Biochemist: The target is peptidyl-tRNA hydrolase from Methanopyrus kandleri: MYKQVIVVRGDLKLSRGKLAAQVAHASLGAFLRAKESGAPVEEWLREGQKKVVLKCKDKEELLELHELAKRRGLPSFLVRDAGLTELEPGTVTCLGIGPEREEEIDRVTGDLPLLR

The starting design is an antibody Fv: VH: QVQLVESGGGVVRPGRSLRLSCAASGFTLKNPDSNWVRQAPGKGLEWVAYIEEDGSLKYYRDSVKGRFTISRDDSKNTLYLQMNSLRTEDTAVYYCARYNQYYDEELKRFYQVIVWGLGTTVTVSS VL: DIVMTQSPLSLSVTPGEPASISCRSSQSLLTSTGENFLDWYLQKPGHSPQLLIYLASERLSGVPDRFSGSGSGTEYTLKISRVEAEDVGVYYCMQFLDNRYTFGQGTKLEIK

Predicted starting complex, target first:
Amino acid sequence: MYKQVIVVRGDLKLSRGKLAAQVAHASLGAFLRAKESGAPVEEWLREGQKKVVLKCKDKEELLELHELAKRRGLPSFLVRDAGLTELEPGTVTCLGIGPEREEEIDRVTGDLPLLR
Amino acid sequence: QVQLVESGGGVVRPGRSLRLSCAASGFTLKNPDSNWVRQAPGKGLEWVAYIEEDGSLKYYRDSVKGRFTISRDDSKNTLYLQMNSLRTEDTAVYYCARYNQYYDEELKRFYQVIVWGLGTTVTVSS
Amino acid sequence: DIVMTQSPLSLSVTPGEPASISCRSSQSLLTSTGENFLDWYLQKPGHSPQLLIYLASERLSGVPDRFSGSGSGTEYTLKISRVEAEDVGVYYCMQFLDNRYTFGQGTKLEIK
Repeated sequence: MYKQVIVVRGDLKLSRGKLAAQVAHASLGAFLRAKESGAPVEEWLREGQKKVVLKCKDKEELLELHELAKRRGLPSFLVRDAGLTELEPGTVTCLGIGPEREEEIDRVTGDLPLLR
Repeated sequence: QVQLVESGGGVVRPGRSLRLSCAASGFTLKNPDSNWVRQAPGKGLEWVAYIEEDGSLKYYRDSVKGRFTISRDDSKNTLYLQMNSLRTEDTAVYYCARYNQYYDEELKRFYQVIVWGLGTTVTVSS
Repeated sequence: DIVMTQSPLSLSVTPGEPASISCRSSQSLLTSTGENFLDWYLQKPGHSPQLLIYLASERLSGVPDRFSGSGSGTEYTLKISRVEAEDVGVYYCMQFLDNRYTFGQGTKLEIK
């Protein structure tokens, strides 16, 4: 079973549409990184592109998760706002991880709550 | 075979500039997170600068901020350190260090760790 | 900056005997994910540093099992169960919790 995780910062105030766009950036960026590295993207696509959106506390936790994902050999992509939201340009907003086997993703994000 | 080769070191007077290069070969990752680390004669290791894989996040140690610039040319698979306004305390061997991906056969998992280059010597003296 | 403090700074060991090196950080390196963001390096004379242990306790493939890392939070230890002549050099801990990486001062290991 394969999945992709997108982690959003819980300390940012984004409108629903802006948040959705940031999540889409993270998903696409992580997928492109996964293709470059030879990760199991075709298996994930055949299974229906399972995505889970999780929440982390702040910028520091988001960056820790990104570093751990890299150390665990997981494709990842950190999203920075290009000035298209109500945030300062260059603000880190969310992180895409995977696609990869669920158990490998869980070694990085298994303790994070769902975004509600 | 994974290899990082630094170049561009030399002897210069205080206030001058140097540009260091680090050529990478044999890496399984293209343009990973990369660092410059230095070691003054007889001293320990000192991190200098960091650049993230997409190049938009860069960090510097305080003593070089505003004087040094880390950059990367992805088409040449080369990392750079532009060093301006050099001071005698910048005298050191400069290493580049960047992630590579490896496979752990016991755990059947990939992992990434930092690989170090051979070093290039910078001497700043009057 | 996170300050990394090693002890001892110098260690002279009879071949075959154990060695232990401590590293203390000025703040916790334990992340919310439960990992400790600390690596151990060995710099042999005349060479660039080489990684031994990553994430505090994970031994790099090819590193002899006489090397082990332990610790959490602010205190970490590298142990060599039986020192061999090839183990001489300077050992460094490095934190990577923030993008402003820092090293300990180094511990020089010598053979008696």

How does it sit?

Structural biologist: Every structure and outcome here is a computed prediction, not a laboratory measurement. Numbering is sequential along each chain. The light chain lies along the target helix bearing E64, E67, L68, R71 and R72. The heavy chain meets that helix at K70 and R71, and pairs acidic side chains with target R33 and R80.

Biochemist: The first trial is heavy-chain R109W. The arginine forms a salt bridge with target E104 but sits near positively charged R107. Does this enhance binding?

Structural biologist: No, it reduces predicted binding. Tryptophan rests against both target residues, but presumably cannot make up for the lost charge pair.

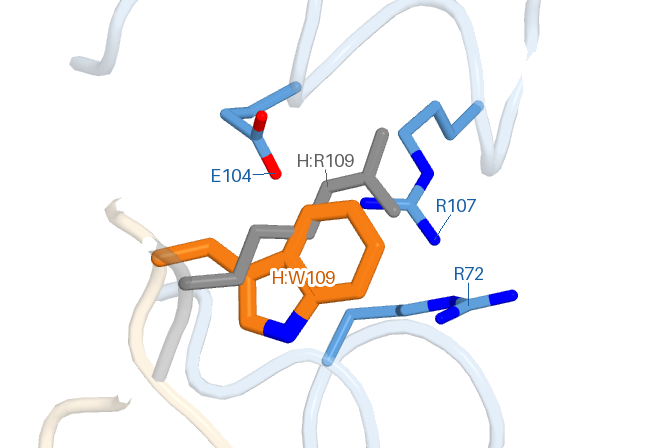
Heavy-chain R109W near target E104 and R107, with the old side chain gray, the new orange and target residues blue. Throughout, dashed lines are the polar contacts of just the one model drawn; the text counts only contacts that most of the models share.

Biochemist: Next come heavy-chain Y99E, R109Q and Q112S with light-chain D39V. Y99 hydrogen-bonds to target E67 and R71, R109 pairs with E104, Q112 touches K70 and G73, and D39 pairs with R71. Does this variant lose affinity?

Structural biologist: Yes, a large loss is predicted. No reliable pose emerges, so contacts cannot explain it or single out a substitution.

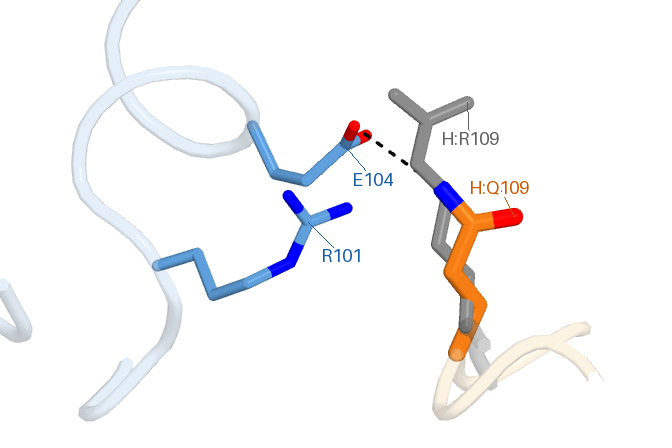
Heavy-chain R109Q near target R101 and E104, with the old binder overlaid on the new pose.

Biochemist: Heavy-chain E52 forms a salt bridge with target R80. Should I expect E52L to boost binding?

Structural biologist: No, expect little change. Leucine meets target L78 instead, perhaps trading charge attraction for comparable nonpolar contact. The starting design remains the current lead.

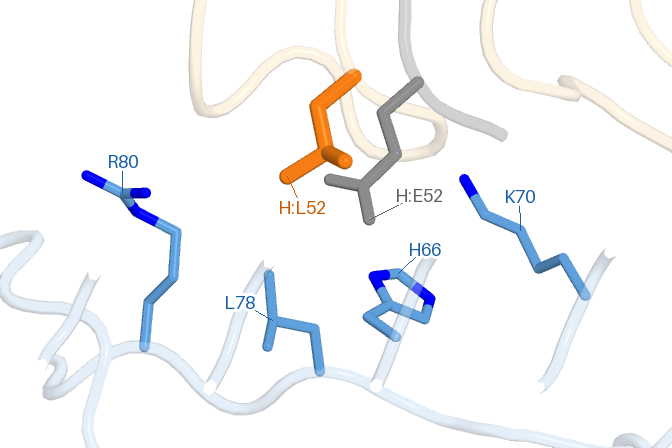
Heavy-chain E52L near target L78 and R80.

Biochemist: Heavy-chain N31 has no consistent target contact. Tighter or looser binding after N31H?

Structural biologist: Slightly tighter, as modelled. The larger histidine reaches target R33, plausibly extending the interface. N31H joins the current lead.

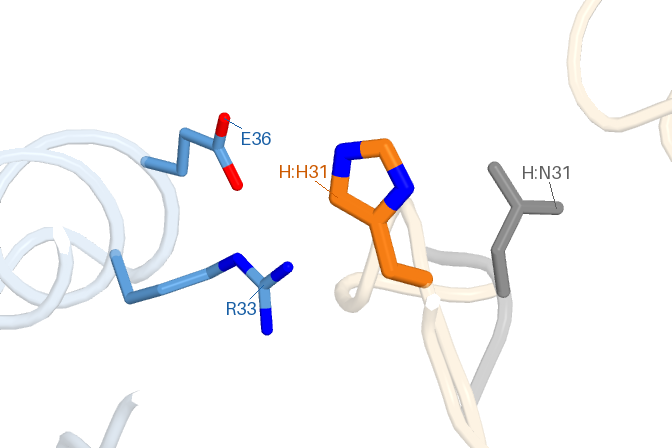
Heavy-chain N31H near target R33 and E36.

Biochemist: Light-chain E35 touches target L68 and pairs with R72, while light-chain F96 lies against E67 and R71. With E35Q and F96Y, would you call the binder stronger or weaker?

Structural biologist: Neither; predicted binding is comparable, and neither is kept. Both retain their packing, and glutamine hydrogen-bonds to target R72, which may compensate for the salt bridge.

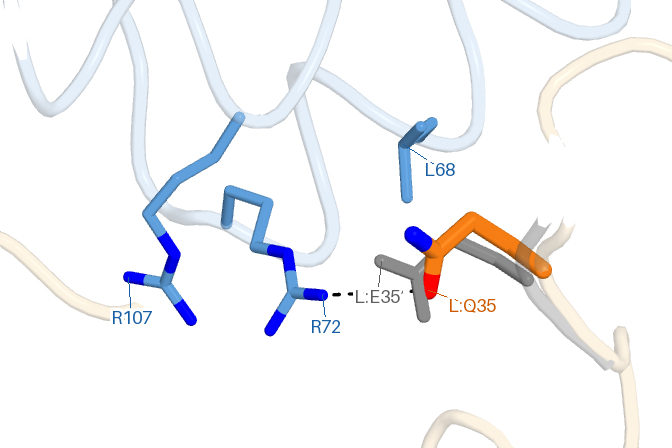
Light-chain E35Q near target L68 and R72.

Biochemist: Take light-chain F96Y alone, altering that ring against target E67 and R71. Estimate whether it improves, impairs or maintains binding.

Structural biologist: It likely maintains it. Tyrosine keeps both contacts and adds a hydrogen bond to target R71, apparently with little net benefit. Phenylalanine stays.

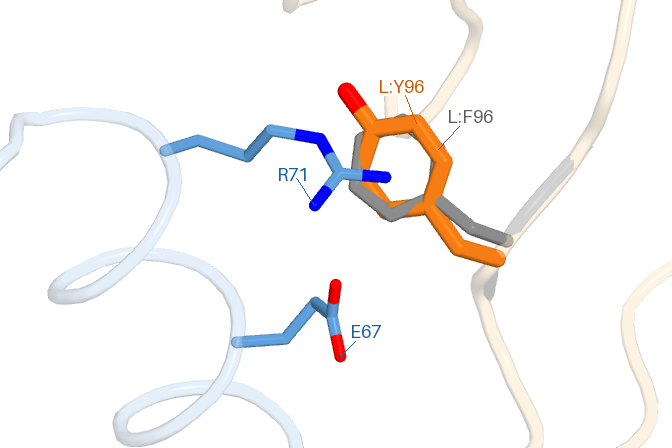
Light-chain F96Y beside target E67 and R71.

Biochemist: Now heavy-chain D33T, S56Y, L57E and Q101P. D33 pairs with target K70 near like-charged E67, S56 grazes R80, L57 rests on R80, and Q101 brushes S37 and G73. Does this enhance binding?

Structural biologist: No, predicted binding is essentially unaltered, so the current lead stands. Threonine touches target K70, tyrosine R80 and G90, and proline G73, while glutamate pairs with R80. New salt bridges may offset the one surrendered at K70.

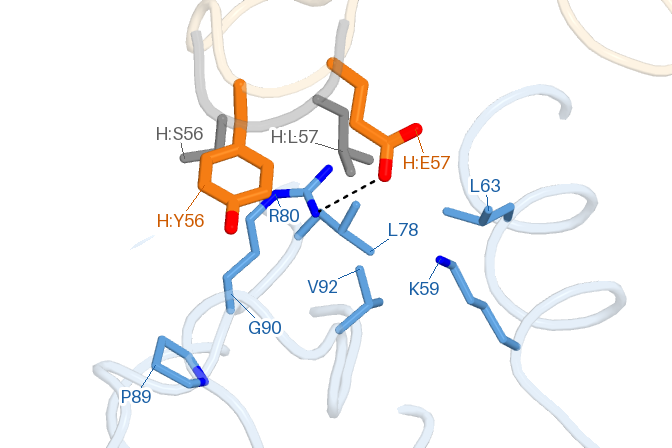
Heavy-chain L57E and S56Y near target R80 and G90.

Biochemist: Consider heavy-chain D33W and L57D with light-chain T31K and F37Y. D33 pairs with target K70, L57 touches R80, T31 touches E64, and F37 covers E64, E67 and L68. Is affinity lost?

Structural biologist: Yes, predicted affinity falls. Tryptophan lies against target K70, aspartate pairs with R80, and lysine with E64. Tyrosine touches target E67 and hydrogen-bonds to the E64 backbone, but leaves L68. Lost helix packing might outweigh the new charge pairs, though no substitution is isolated.

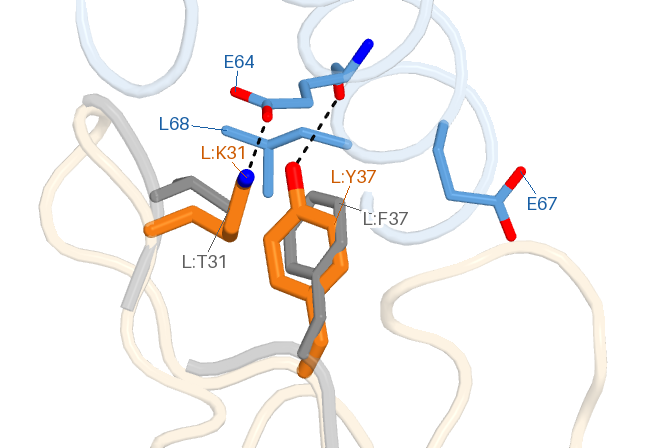
Light-chain F37Y and T31K near target E64, E67 and L68.

Biochemist: Light-chain F96Q replaces the ring against target E67 and R71 with an amide. Should I expect a boost?

Structural biologist: No, expect a decline. The packing gives way to a backbone-mediated hydrogen bond with target R71, and the binder shifts. Since tyrosine is tolerated, an aromatic ring probably helps seat the antibody.

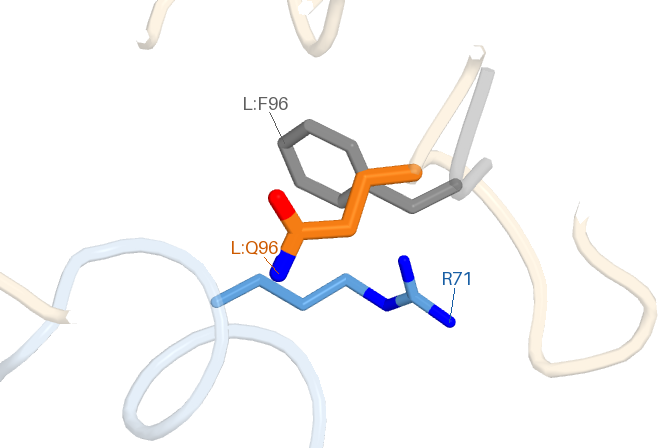
Light-chain F96Q near target R71, with the old binder overlaid on the new pose.

Biochemist: This trial combines heavy-chain S56I, F110H and Q112A with light-chain T33I. S56 grazes target R80, F110 touches G73, Q112 touches K70, and T33 meets L65 and L68. Tighter or looser?

Structural biologist: Tighter, by prediction, and all four enter the current lead. Heavy-chain I56 rests on target R80, H110 keeps the G73 contact, and A112 only skims K70, R71 and G73. Light-chain I33 spans target E61, E64, L65 and L68. Isoleucine plausibly suits the leucines and the nonpolar stems of charged residues, but the credit belongs to the group.

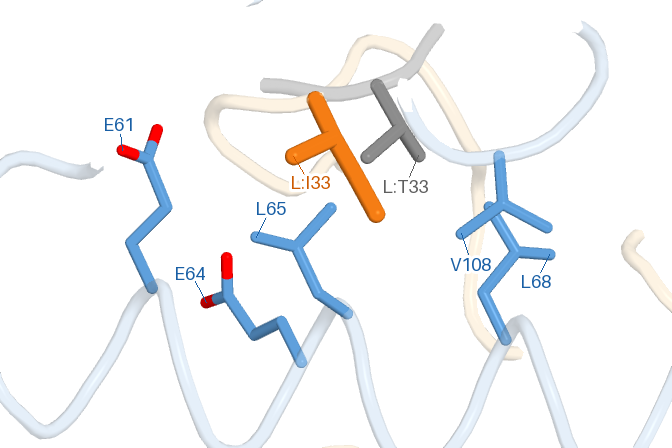
Light-chain T33I near target E61, E64, L65 and L68.

Biochemist: Light-chain F96 still meets target E67 and R71. Would F96Y make this background stronger or weaker?

Structural biologist: Neither; computed binding is comparable. Tyrosine makes the same contacts, again suggesting the hydroxyl adds little. It is not adopted.

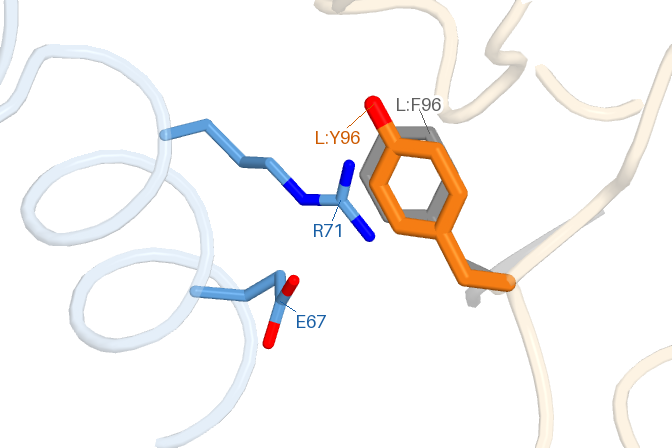
Light-chain F96Y with target E67 and R71.

Biochemist: Take heavy-chain E52W with light-chain I33F, E35L and E58Q. E52 pairs with target R80, I33 spans the patch around L65, E35 touches L68 and pairs with R72, and E58 brushes R72. Does that improve, impair or maintain binding?

Structural biologist: It likely impairs it severely. The pose is too uncertain to assign contacts. Removing acids near target arginines while adding bulky rings could be responsible, but that is conjecture.

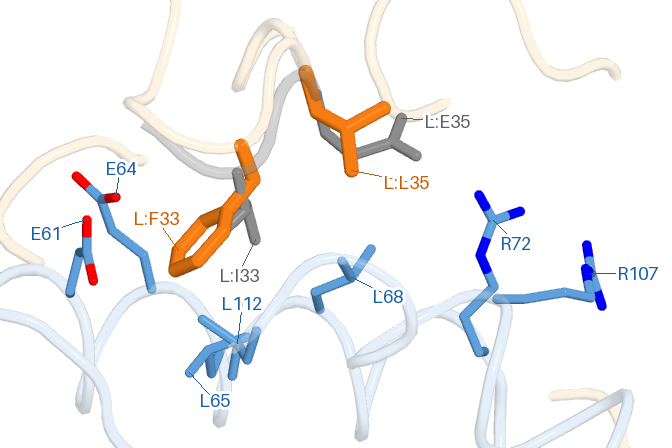
Light-chain I33F and E35L near target L65, L68 and R72.

Biochemist: Heavy-chain E53 pairs with target R33 and hydrogen-bonds to H66; heavy-chain Y99 lies against R71 and hydrogen-bonds to it. Do E53Y and Y99E together enhance binding?

Structural biologist: No, modelled binding is about the same, and neither is retained. The new tyrosine contacts target R33, H66 and F77 and hydrogen-bonds to the L78 backbone, while the new glutamate pairs with R71. Each site may accept either chemistry, or opposing effects may cancel.

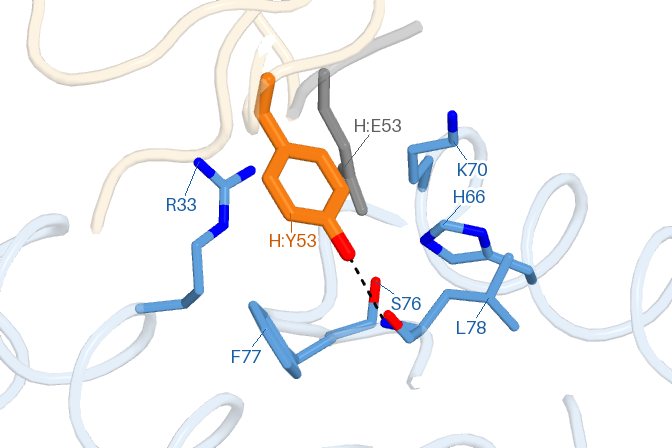
Heavy-chain E53Y near target R33, H66, F77 and L78.

Biochemist: Heavy-chain L57 rests on target R80, and heavy-chain I114 has no persistent contact. Does a variant with L57E and I114H lose affinity?

Structural biologist: No, it gains a little predicted affinity, and both join the current lead. Glutamate forms a salt bridge with target R80, while histidine just grazes R71. The charge pair is a plausible cause, though L57E is never tested alone, and earlier combinations with an acid here bring no gain.

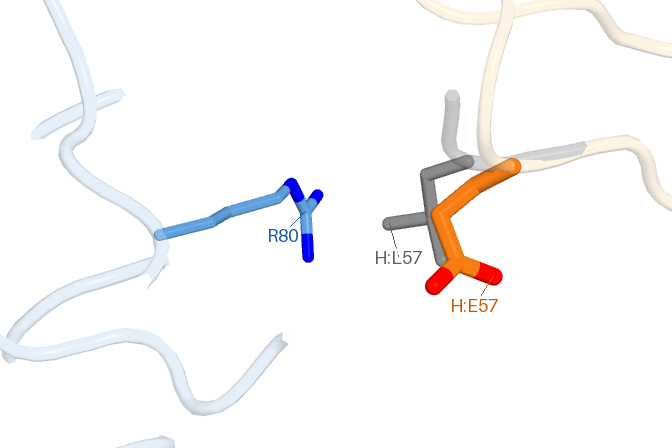
Heavy-chain L57E beside target R80.

Biochemist: Now heavy-chain E53W and R109Q with light-chain D39Y and F96D. E53 engages target R33 and H66, R109 pairs with E104 beside R107, D39 pairs with R71, and F96 meets E67 and R71. Should I expect a boost?

Structural biologist: No, expect a steep decline. Tryptophan touches target R33 and F77, glutamine hydrogen-bonds to E104, tyrosine hydrogen-bonds to R71, and aspartate pairs with R71. Heavy-chain Y99 loses its hydrogen bonds to target E67 and R71. Giving up the original salt bridges and the phenylalanine ring probably costs more than these contacts return.

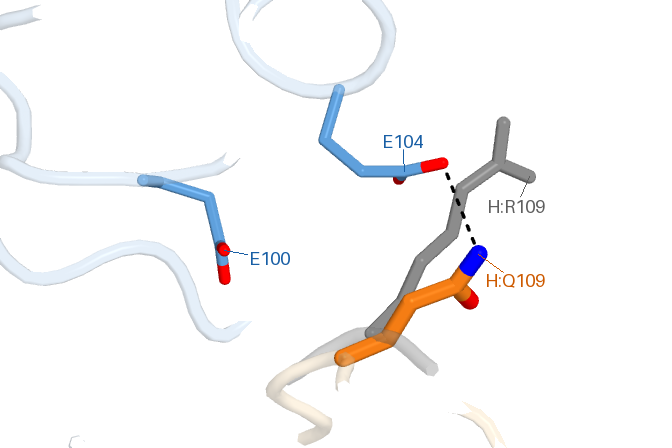
Heavy-chain R109Q near target E100 and E104, with the old binder overlaid on the new pose.

Biochemist: Which design comes out best overall?

Structural biologist: The one carrying heavy-chain N31H, S56I, L57E, F110H, Q112A and I114H with light-chain T33I. It is predicted to bind far better than the start, with a confidently modelled interface: VH: QVQLVESGGGVVRPGRSLRLSCAASGFTLKHPDSNWVRQAPGKGLEWVAYIEEDGIEKYYRDSVKGRFTISRDDSKNTLYLQMNSLRTEDTAVYYCARYNQYYDEELKRHYAVHVWGLGTTVTVSS VL: DIVMTQSPLSLSVTPGEPASISCRSSQSLLTSIGENFLDWYLQKPGHSPQLLIYLASERLSGVPDRFSGSGSGTEYTLKISRVEAEDVGVYYCMQFLDNRYTFGQGTKLEIK

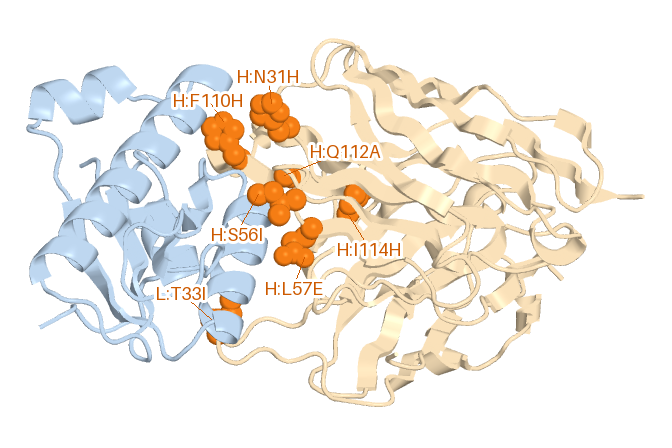
The final complex, with the target pale blue, the binder pale orange and side chains that differ from the start as orange spheres.

Biochemist: So what does this target want from a binder?

Structural biologist: The predictions favor acids facing its basic residues: heavy-chain E52 and E57 at target R80, heavy-chain E53 at R33, heavy-chain D33 at K70, light-chain D39 at R71, and light-chain E35 and E58 at R72. Not every pair appears essential, since heavy-chain E52L is tolerated. Opposite target E104, they favor keeping heavy-chain R109.

Along the target helix, they favor nonpolar and aromatic packing: light-chain I33 and L55 around target L68, light-chain F37 over E64 and E67, and phenylalanine or tyrosine at light-chain 96 against E67 and R71, where heavy-chain Y99 adds hydrogen bonds. Histidine at heavy-chain 31 helps slightly, although its contact with target R33 does not persist in the final model.

They disfavor a small polar residue at light-chain 96, tryptophan at heavy-chain 109, and combinations that strip several established salt bridges at once, even when new contacts appear in their place.